How does a protein grip a surface where greasy side chains, charged groups and exposed backbone lie side by side? It has to cover the hydrocarbon while finding partners for the polar groups it takes away from water. That is the problem posed by our target, a Phage-Barnase-EndoU-ColicinE5/D-RelE like nuclease 3 domain-containing protein from Acinetobacter.

Here is the target sequence, which may be a single domain: MTTINNSENLIEKVGGIDRAIALEAMLQKHAVPEGWKISIINGMWHRSSVGFTHSDLRTAISEHDEFKVGDLVVHPKFDNKKIYEIIKIKGDLFTVFYDRNSHSFRSDLRHATPSEIKAGHRLEAERHG

And here is our starting binder, a nanobody of 121 residues: QVQLVETGGGLVQPGGSLRLSCTASGFSFRLYRMHWVRQAPGKGLEWLSSIRQLSGYPSYADSVKGRFTISRDNAKNTLYLQMNSLQPDDTAVYFCARQVYGSNSGELDYWGQGTQVTVSS

Here is the predicted structure of the unmutated complex.
Amino acid sequence: MTTINNSENLIEKVGGIDRAIALEAMLQKHAVPEGWKISIINGMWHRSSVGFTHSDLRTAISEHDEFKVGDLVVHPKFDNKKIYEIIKIKGDLFTVFYDRNSHSFRSDLRHATPSEIKAGHRLEAERHG
Amino acid sequence: QVQLVETGGGLVQPGGSLRLSCTASGFSFRLYRMHWVRQAPGKGLEWLSSIRQLSGYPSYADSVKGRFTISRDNAKNTLYLQMNSLQPDDTAVYFCARQVYGSNSGELDYWGQGTQVTVSS
């Protein structure tokens, strides 16, 4: 039937994938025990009776970065705002589909966001200059 | 407003065929994975088939594989289910449903009202 995926919620709660990776690296550096529950308050982590574990964070990061056949993706560095479906993965070479098969490398792609799905095309992310 | 409307149900004899349609509005239909699900009298929901957004790659439950064909026409915002070799056990209300974007588990957030299919002599 239906189920609820909570991995994307954790990445969002910590402030996005880049912050999640930085946090995971910090937990590793300080040898934070894997079973401690952690909360983020004012951008700082601390042990808590509620929250997530280092293992939860590592799993969420792994699932966020993984591309699967059937995923919707965009090319952030190309002059091309189309949303593509992944139909085949062979190593770093992806076959993607908009209205015909095309090839892209893993490094050319990122997942489409929910806002981009609503818009029907890639949106320009706000950038820091 | 997201809306899904099924049509094409009806009464058919065993061995017969029907084609169901589901017309979508209020969202970018071509970018959502779509499903057919049925509910037989006195039973729970049974997943039948799904179809990918752009490529149209289908998946089927074993119970209907080979007899049912899911398809979509993204230009018409319409999902289809071609049902062949219908038997009395296929009698049910048939729903189309939309999969939540980004759901690895296949969560379904919007459903049509359903269309009745009755297979009887």

The structures are computed, so take every effect on binding as a prediction rather than a measurement. Numbering runs sequentially along each chain, without an antibody scheme.

At the start, the binder's CDR1 loop lies against the target's Leu72, Ile83 and Ile117, CDR2 gathers around Glu85, and CDR3 reaches Pro114 and Lys68. We compare each variant with the best design so far, the parent.

We begin with Leu31 to Phe in CDR1, plus Tyr101 to Arg and Glu107 to Ile in CDR3. Predicted binding deteriorates sharply. In the parent, Leu31 and Tyr101 both rest on the target's Leu72 and Ile117, while Glu107 has no lasting contact. The variant cannot be placed reliably on the target, and this comparison alone cannot tell us which edit is responsible.

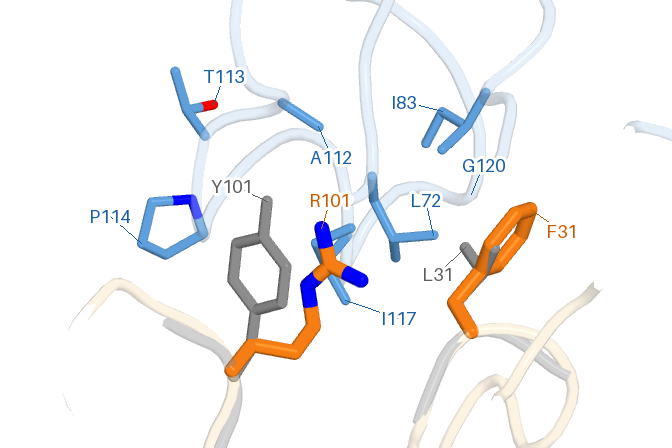
Tyr101 to Arg and Leu31 to Phe are laid onto the parent's pose, with old side chains gray, new ones orange, and target residues, including Leu72 and Ile117, blue. Dashes in these pictures mark polar contacts in a single prediction; the description keeps to bonds found in a majority of the models.

Next come Leu54 to Lys in CDR2, with Gly102 to Arg and Asn104 to Leu in CDR3. Modeling suggests a large loss of affinity, with no convincing bound arrangement. The parent's Leu54 lies against the target's Tyr84, Glu85 and Phe97, Gly102 grazes target Glu8, and Asn104 hydrogen-bonds to target Lys68. Burying a charge in leucine's place could be costly, but the other edits may also contribute.

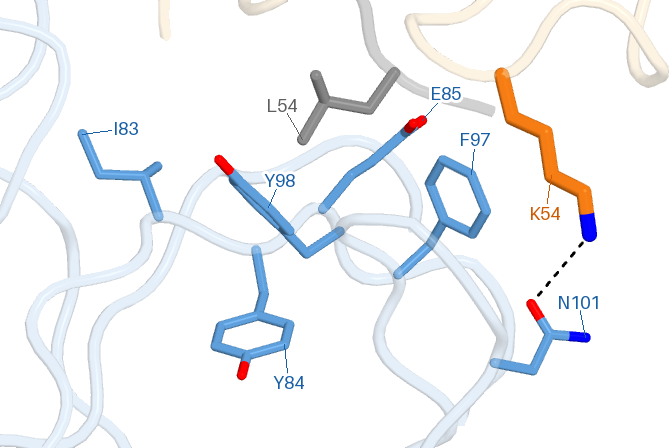
Leu54 to Lys is shown with the target's Tyr84, Glu85 and Phe97.

If we change Arg52 to Lys in CDR2, the binder is expected to bind far worse. Arg52 touches the target's Gly70 and forms a salt bridge with Glu85, whereas the lysine variant finds no dependable placement. Both side chains are positive, so I infer that the reach and flat, hydrogen-bonding head of arginine matter beyond its charge.

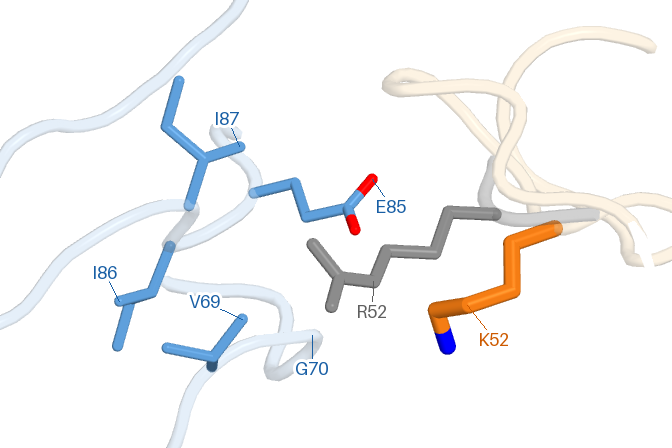
Arg52 to Lys appears beside the target's Gly70 and Glu85.

Now take Asn104 to Arg in CDR3. In the model, this variant seems to bind more strongly than the parent. Asparagine's hydrogen bond to the target's Lys68 gives way to packing against that lysine, which brings two positive charges together. Perhaps the added surface outweighs the repulsion, but these contacts do not clearly explain the gain. We carry Arg104 forward.

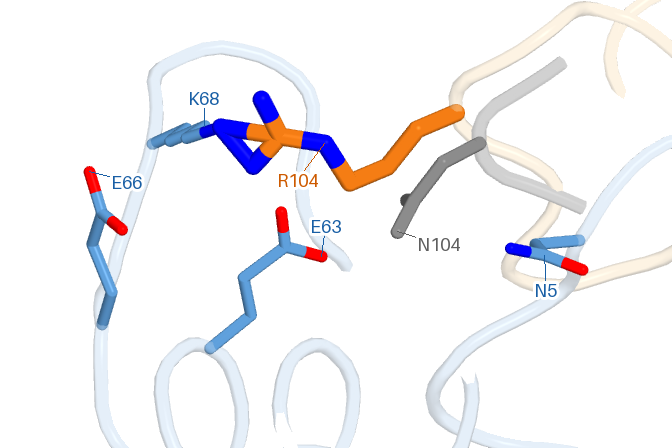
Asn104 to Arg is drawn with the target's Glu63, Glu66 and Lys68.

For Ser28 to Arg in CDR1, predicted binding improves. Serine only brushes the target around Ile117, Lys118 and Gly120. Arginine hydrogen-bonds to the backbone of the target's Lys118 and Ala119 and lies against Ala119 and Gly120. A helix ends here, and such ends leave carbonyl oxygens exposed, which plausibly suits a longer donor. Arg28 joins the parent.

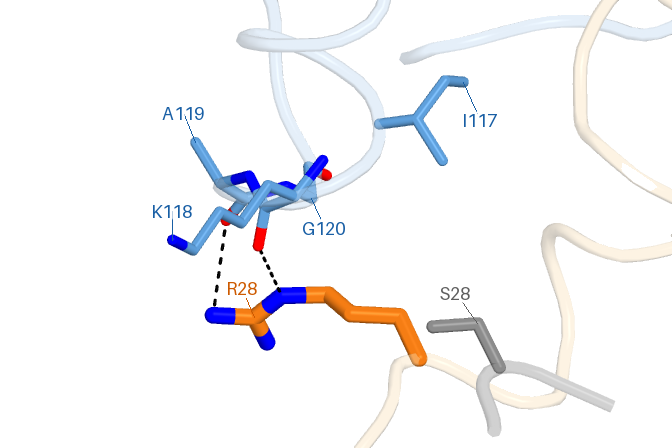
Ser28 to Arg is shown with the target's Ile117 through Gly120.

With Tyr101 to Glu in CDR3, modeling suggests that the binder loses much of its affinity. Tyrosine covers the target's Leu72, Ala112, Pro114 and Ile117 and hydrogen-bonds to the Ala112 backbone. Glutamate still touches Pro114 and Ile117 and gains a salt bridge to target Lys118, but lets go of Leu72 and Ala112. The binder's Arg104 also picks up a bond to the target's Glu63 backbone. Apparently these polar gains cannot replace a well-seated ring.

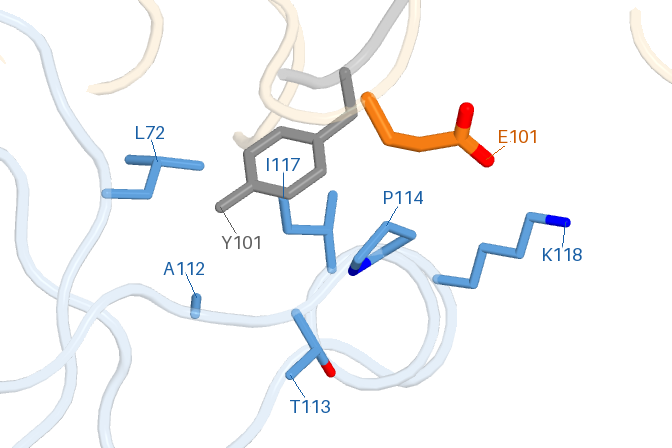
Tyr101 to Glu appears among the target's Leu72, Ala112, Pro114, Ile117 and Lys118.

If we change Arg33 to Leu in CDR1, the binder is predicted to bind about equally well. Arg33 bonds to the target's Gly70 backbone in the starting design, but only skims that residue in the present parent. Leucine makes no persistent contact, so there seems little to lose or gain. The parent keeps Arg33.

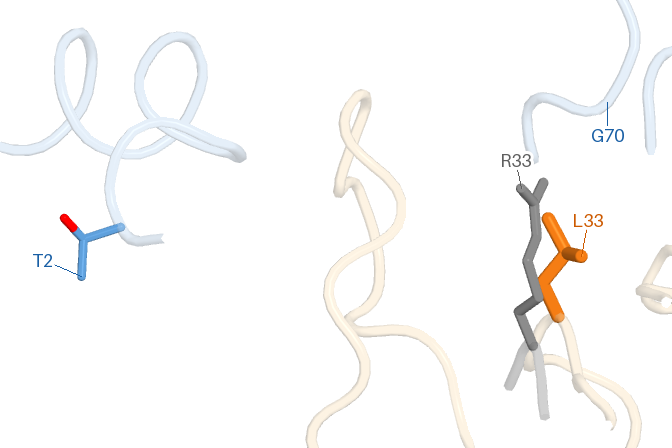
Arg33 to Leu is drawn with the target's Thr2 and Gly70.

Consider Ser55 to Ile in CDR2. As modeled, this variant binds far less strongly than the parent. Serine holds the target's Glu85 through both backbone and side chain. Isoleucine keeps the backbone bond and meets target Ile87 and Phe97, but has no hydroxyl to offer. Elsewhere, new bonds to the target backbone appear, while the binder's Leu31 and Arg52 lose some packing. The missing hydroxyl and the extra bulk may both cost something.

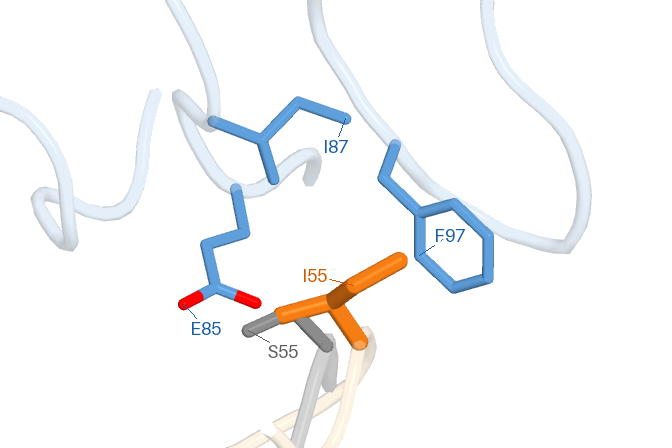
Ser55 to Ile is shown with the target's Glu85, Ile87 and Phe97.

For Gln53 to Phe, also in CDR2, computed binding deteriorates greatly. Glutamine leans on the target's Leu72, and you might expect a leucine to welcome an aromatic neighbor. Yet no trustworthy complex emerges. The rigid ring may not fit, although we have no new contacts to confirm that.

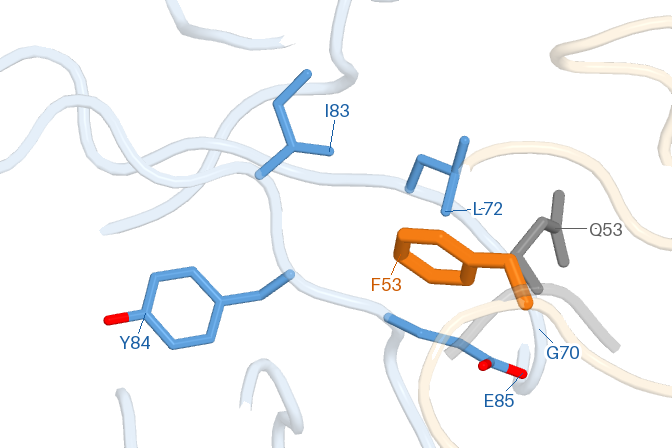
Gln53 to Phe appears with the target's Gly70, Leu72 and Ile83.

With Ser55 to His, modeling suggests a steep drop in affinity. Histidine keeps the backbone bond to the target's Glu85 and reaches Ile87 and Phe97, but serine's side-chain bond is gone. The binder shifts, gaining bonds to the target backbone elsewhere while its Leu54 loses a hydrogen bond to Glu85 and its Arg52 and Arg104 lose packing. Together with isoleucine, this points to a position suited to a small donor.

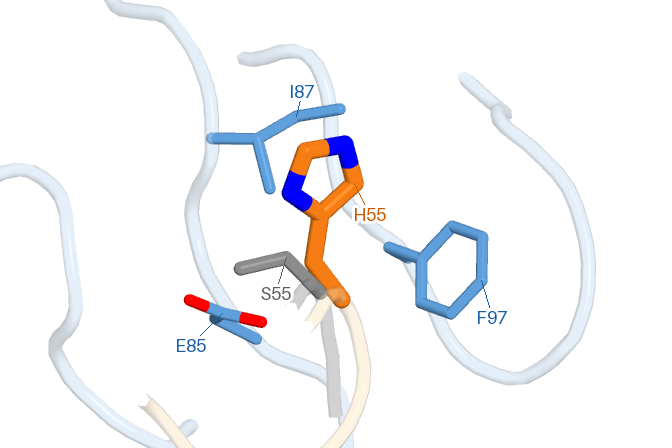
Ser55 to His is drawn beside the target's Glu85, Ile87 and Phe97.

If we combine Arg28 to Asn, Leu31 to Phe and Tyr32 to Phe, all in CDR1, the binder is expected to bind better. Asn28 gives up arginine's packing but still bonds to the target backbone, now at Ile117 and Lys118. Phe31 meets the same target residues as leucine, Leu72, Ile83, Ile117 and Gly120, perhaps filling the space more fully, and Phe32 stays on Ile117. The binder's Gln53 gains a bond to the target's Gly70 backbone, and the charge of its Arg104 no longer crowds target Lys68. No single edit can claim the credit, and all three go forward.

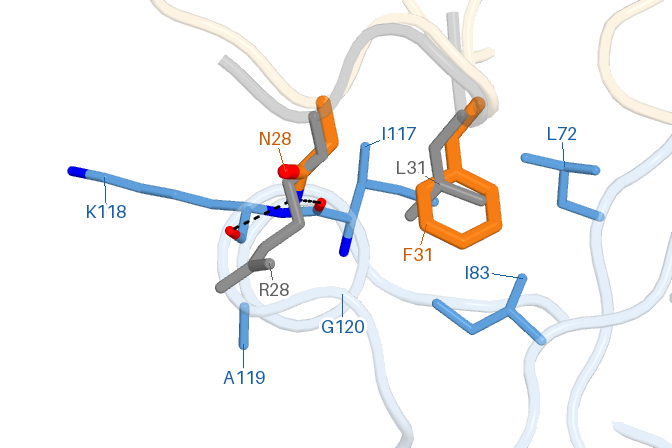
Leu31 to Phe and Arg28 to Asn are shown with the target's Leu72, Ile83, Ile117 and Lys118.

Now take Phe31 to Ile, Gln53 to Leu and Gly102 to Asn, one edit in each loop. This variant is predicted to bind far less strongly than the parent, and its position on the target is uncertain. It removes the ring from the target's hydrophobic patch and the amide near target Gly70. Gly102 has no stable contact, though its flexibility might matter to the loop. We cannot separate these possibilities.

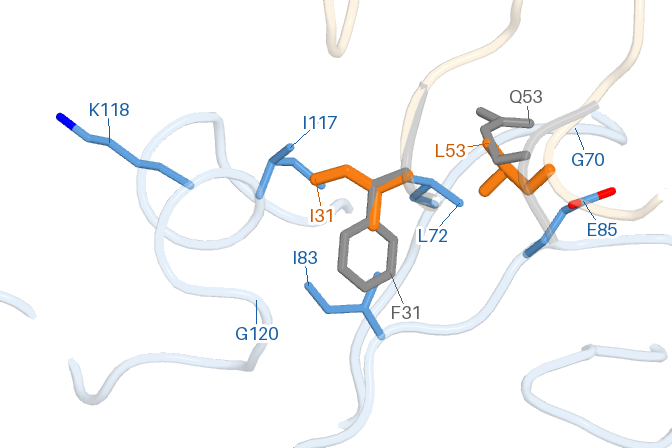
Phe31 to Ile and Gln53 to Leu are laid onto the parent's pose beside the target's Gly70, Leu72, Ile83 and Ile117.

For Tyr101 to Arg on its own, predicted binding deteriorates severely. The parent's tyrosine spans the target's Leu72, Ala112, Pro114 and Ile117, while the arginine variant has no well-defined binding mode. Charges of both signs now fare badly here, which suggests that this largely nonpolar surface prefers a neutral ring. This edit could also be enough to account for our first variant.

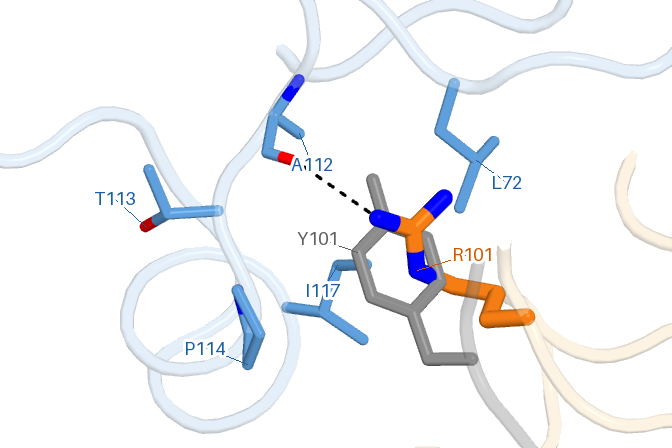
Tyr101 to Arg appears with the target's Leu72, Ala112, Pro114 and Ile117.

With Arg52 to His and Leu54 to Met in CDR2, plus Tyr101 to Trp in CDR3, modeling suggests a major loss of affinity. His52 offers the target's Glu85 a hydrogen bond in place of a salt bridge. Met54 keeps target Glu85 and Phe97 but misses Tyr84. Trp101 adds target Thr113, yet loses Leu72 and the bond to Ala112. Each edit sacrifices something, and their shares of the loss are unknown.

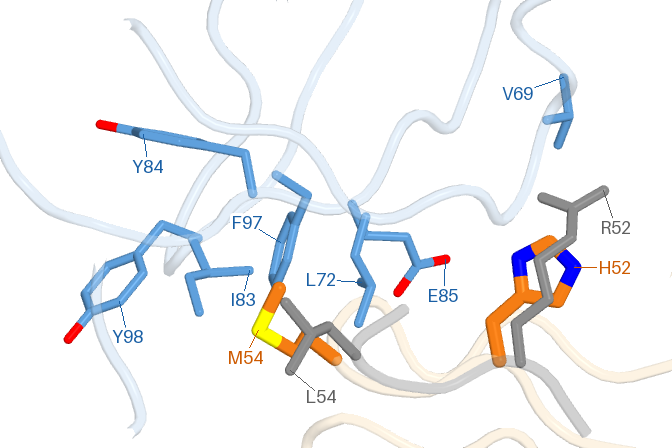
Leu54 to Met and Arg52 to His are drawn with the target's Tyr84, Glu85 and Phe97.

If we make Phe31 to Tyr and Phe32 to Tyr in CDR1, with Tyr57 to Glu in CDR2, the binder is expected to bind much worse. Both CDR1 rings keep their packing partners, and Tyr31 adds a bond to the target's Gly120 backbone, while the binder's Gln53 loses its bond to target Gly70. Position 57 has no consistent contact before or after. The contacts leave so large a drop unexplained.

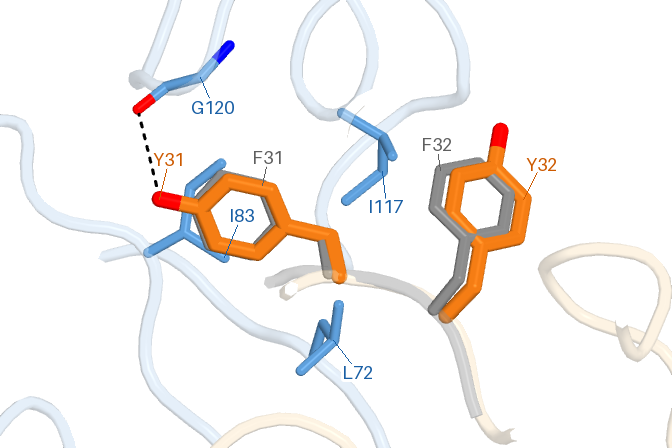
Phe31 to Tyr and Phe32 to Tyr are shown with the target's Leu72, Ile83, Ile117 and Gly120.

Consider Arg30 to His in CDR1. In the model, this variant seems to bind less strongly than the parent. Arginine only grazes the target's Gly120, and histidine makes no sustained contact. So faint a touch hardly explains the result, although longer-range electrostatics might play a part.

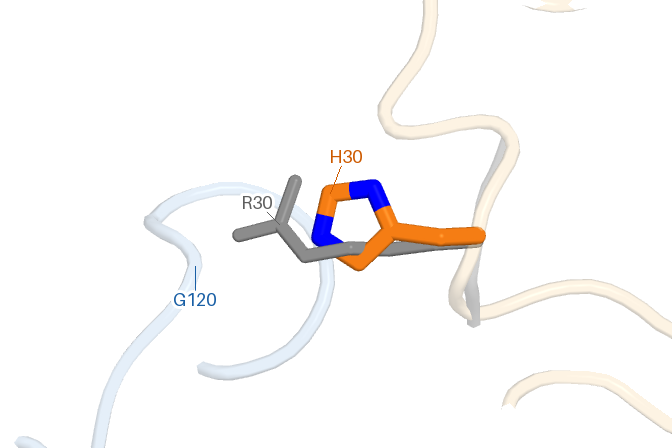
Arg30 to His appears beside the target's Gly120.

The best design overall therefore differs from the start by Ser28 to Asn, Leu31 to Phe, Tyr32 to Phe and Asn104 to Arg. It is predicted to bind far better than the start, with moderate confidence in the modeled interface.

Here is its sequence: QVQLVETGGGLVQPGGSLRLSCTASGFNFRFFRMHWVRQAPGKGLEWLSSIRQLSGYPSYADSVKGRFTISRDNAKNTLYLQMNSLQPDDTAVYFCARQVYGSRSGELDYWGQGTQVTVSS

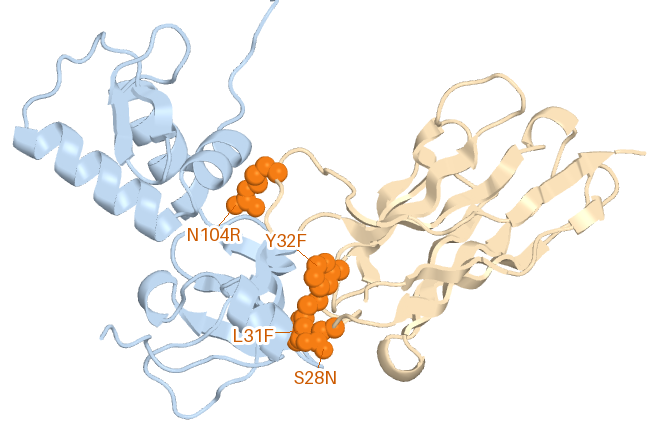
The whole complex is shown with the target pale blue, the binder pale orange, and side chains that differ from the start as orange spheres.

So what does this target want? The predictions favor hydrophobic cover over its Leu72, Ile83 and Ile117, supplied by the binder's Phe31 and Phe32, and a tyrosine at binder position 101 that both packs and bonds to the backbone. Around target Glu85, they favor Arg52 for the salt bridge, Leu54 for packing and a small Ser55 for hydrogen bonding, with Gln53 alongside.

At the edges, they favor a donor at binder position 28 that reaches the helix end, and arginine at 30 and 104. In the final model, Arg104 forms salt bridges with the target's Glu8 and Asp71 and bonds to the Glu66 backbone. Binder position 33 tolerates leucine. The predictions argue against a charge at 101, lysine at 52, phenylalanine at 53 and bulk at 55, even where a larger side chain brings new contacts.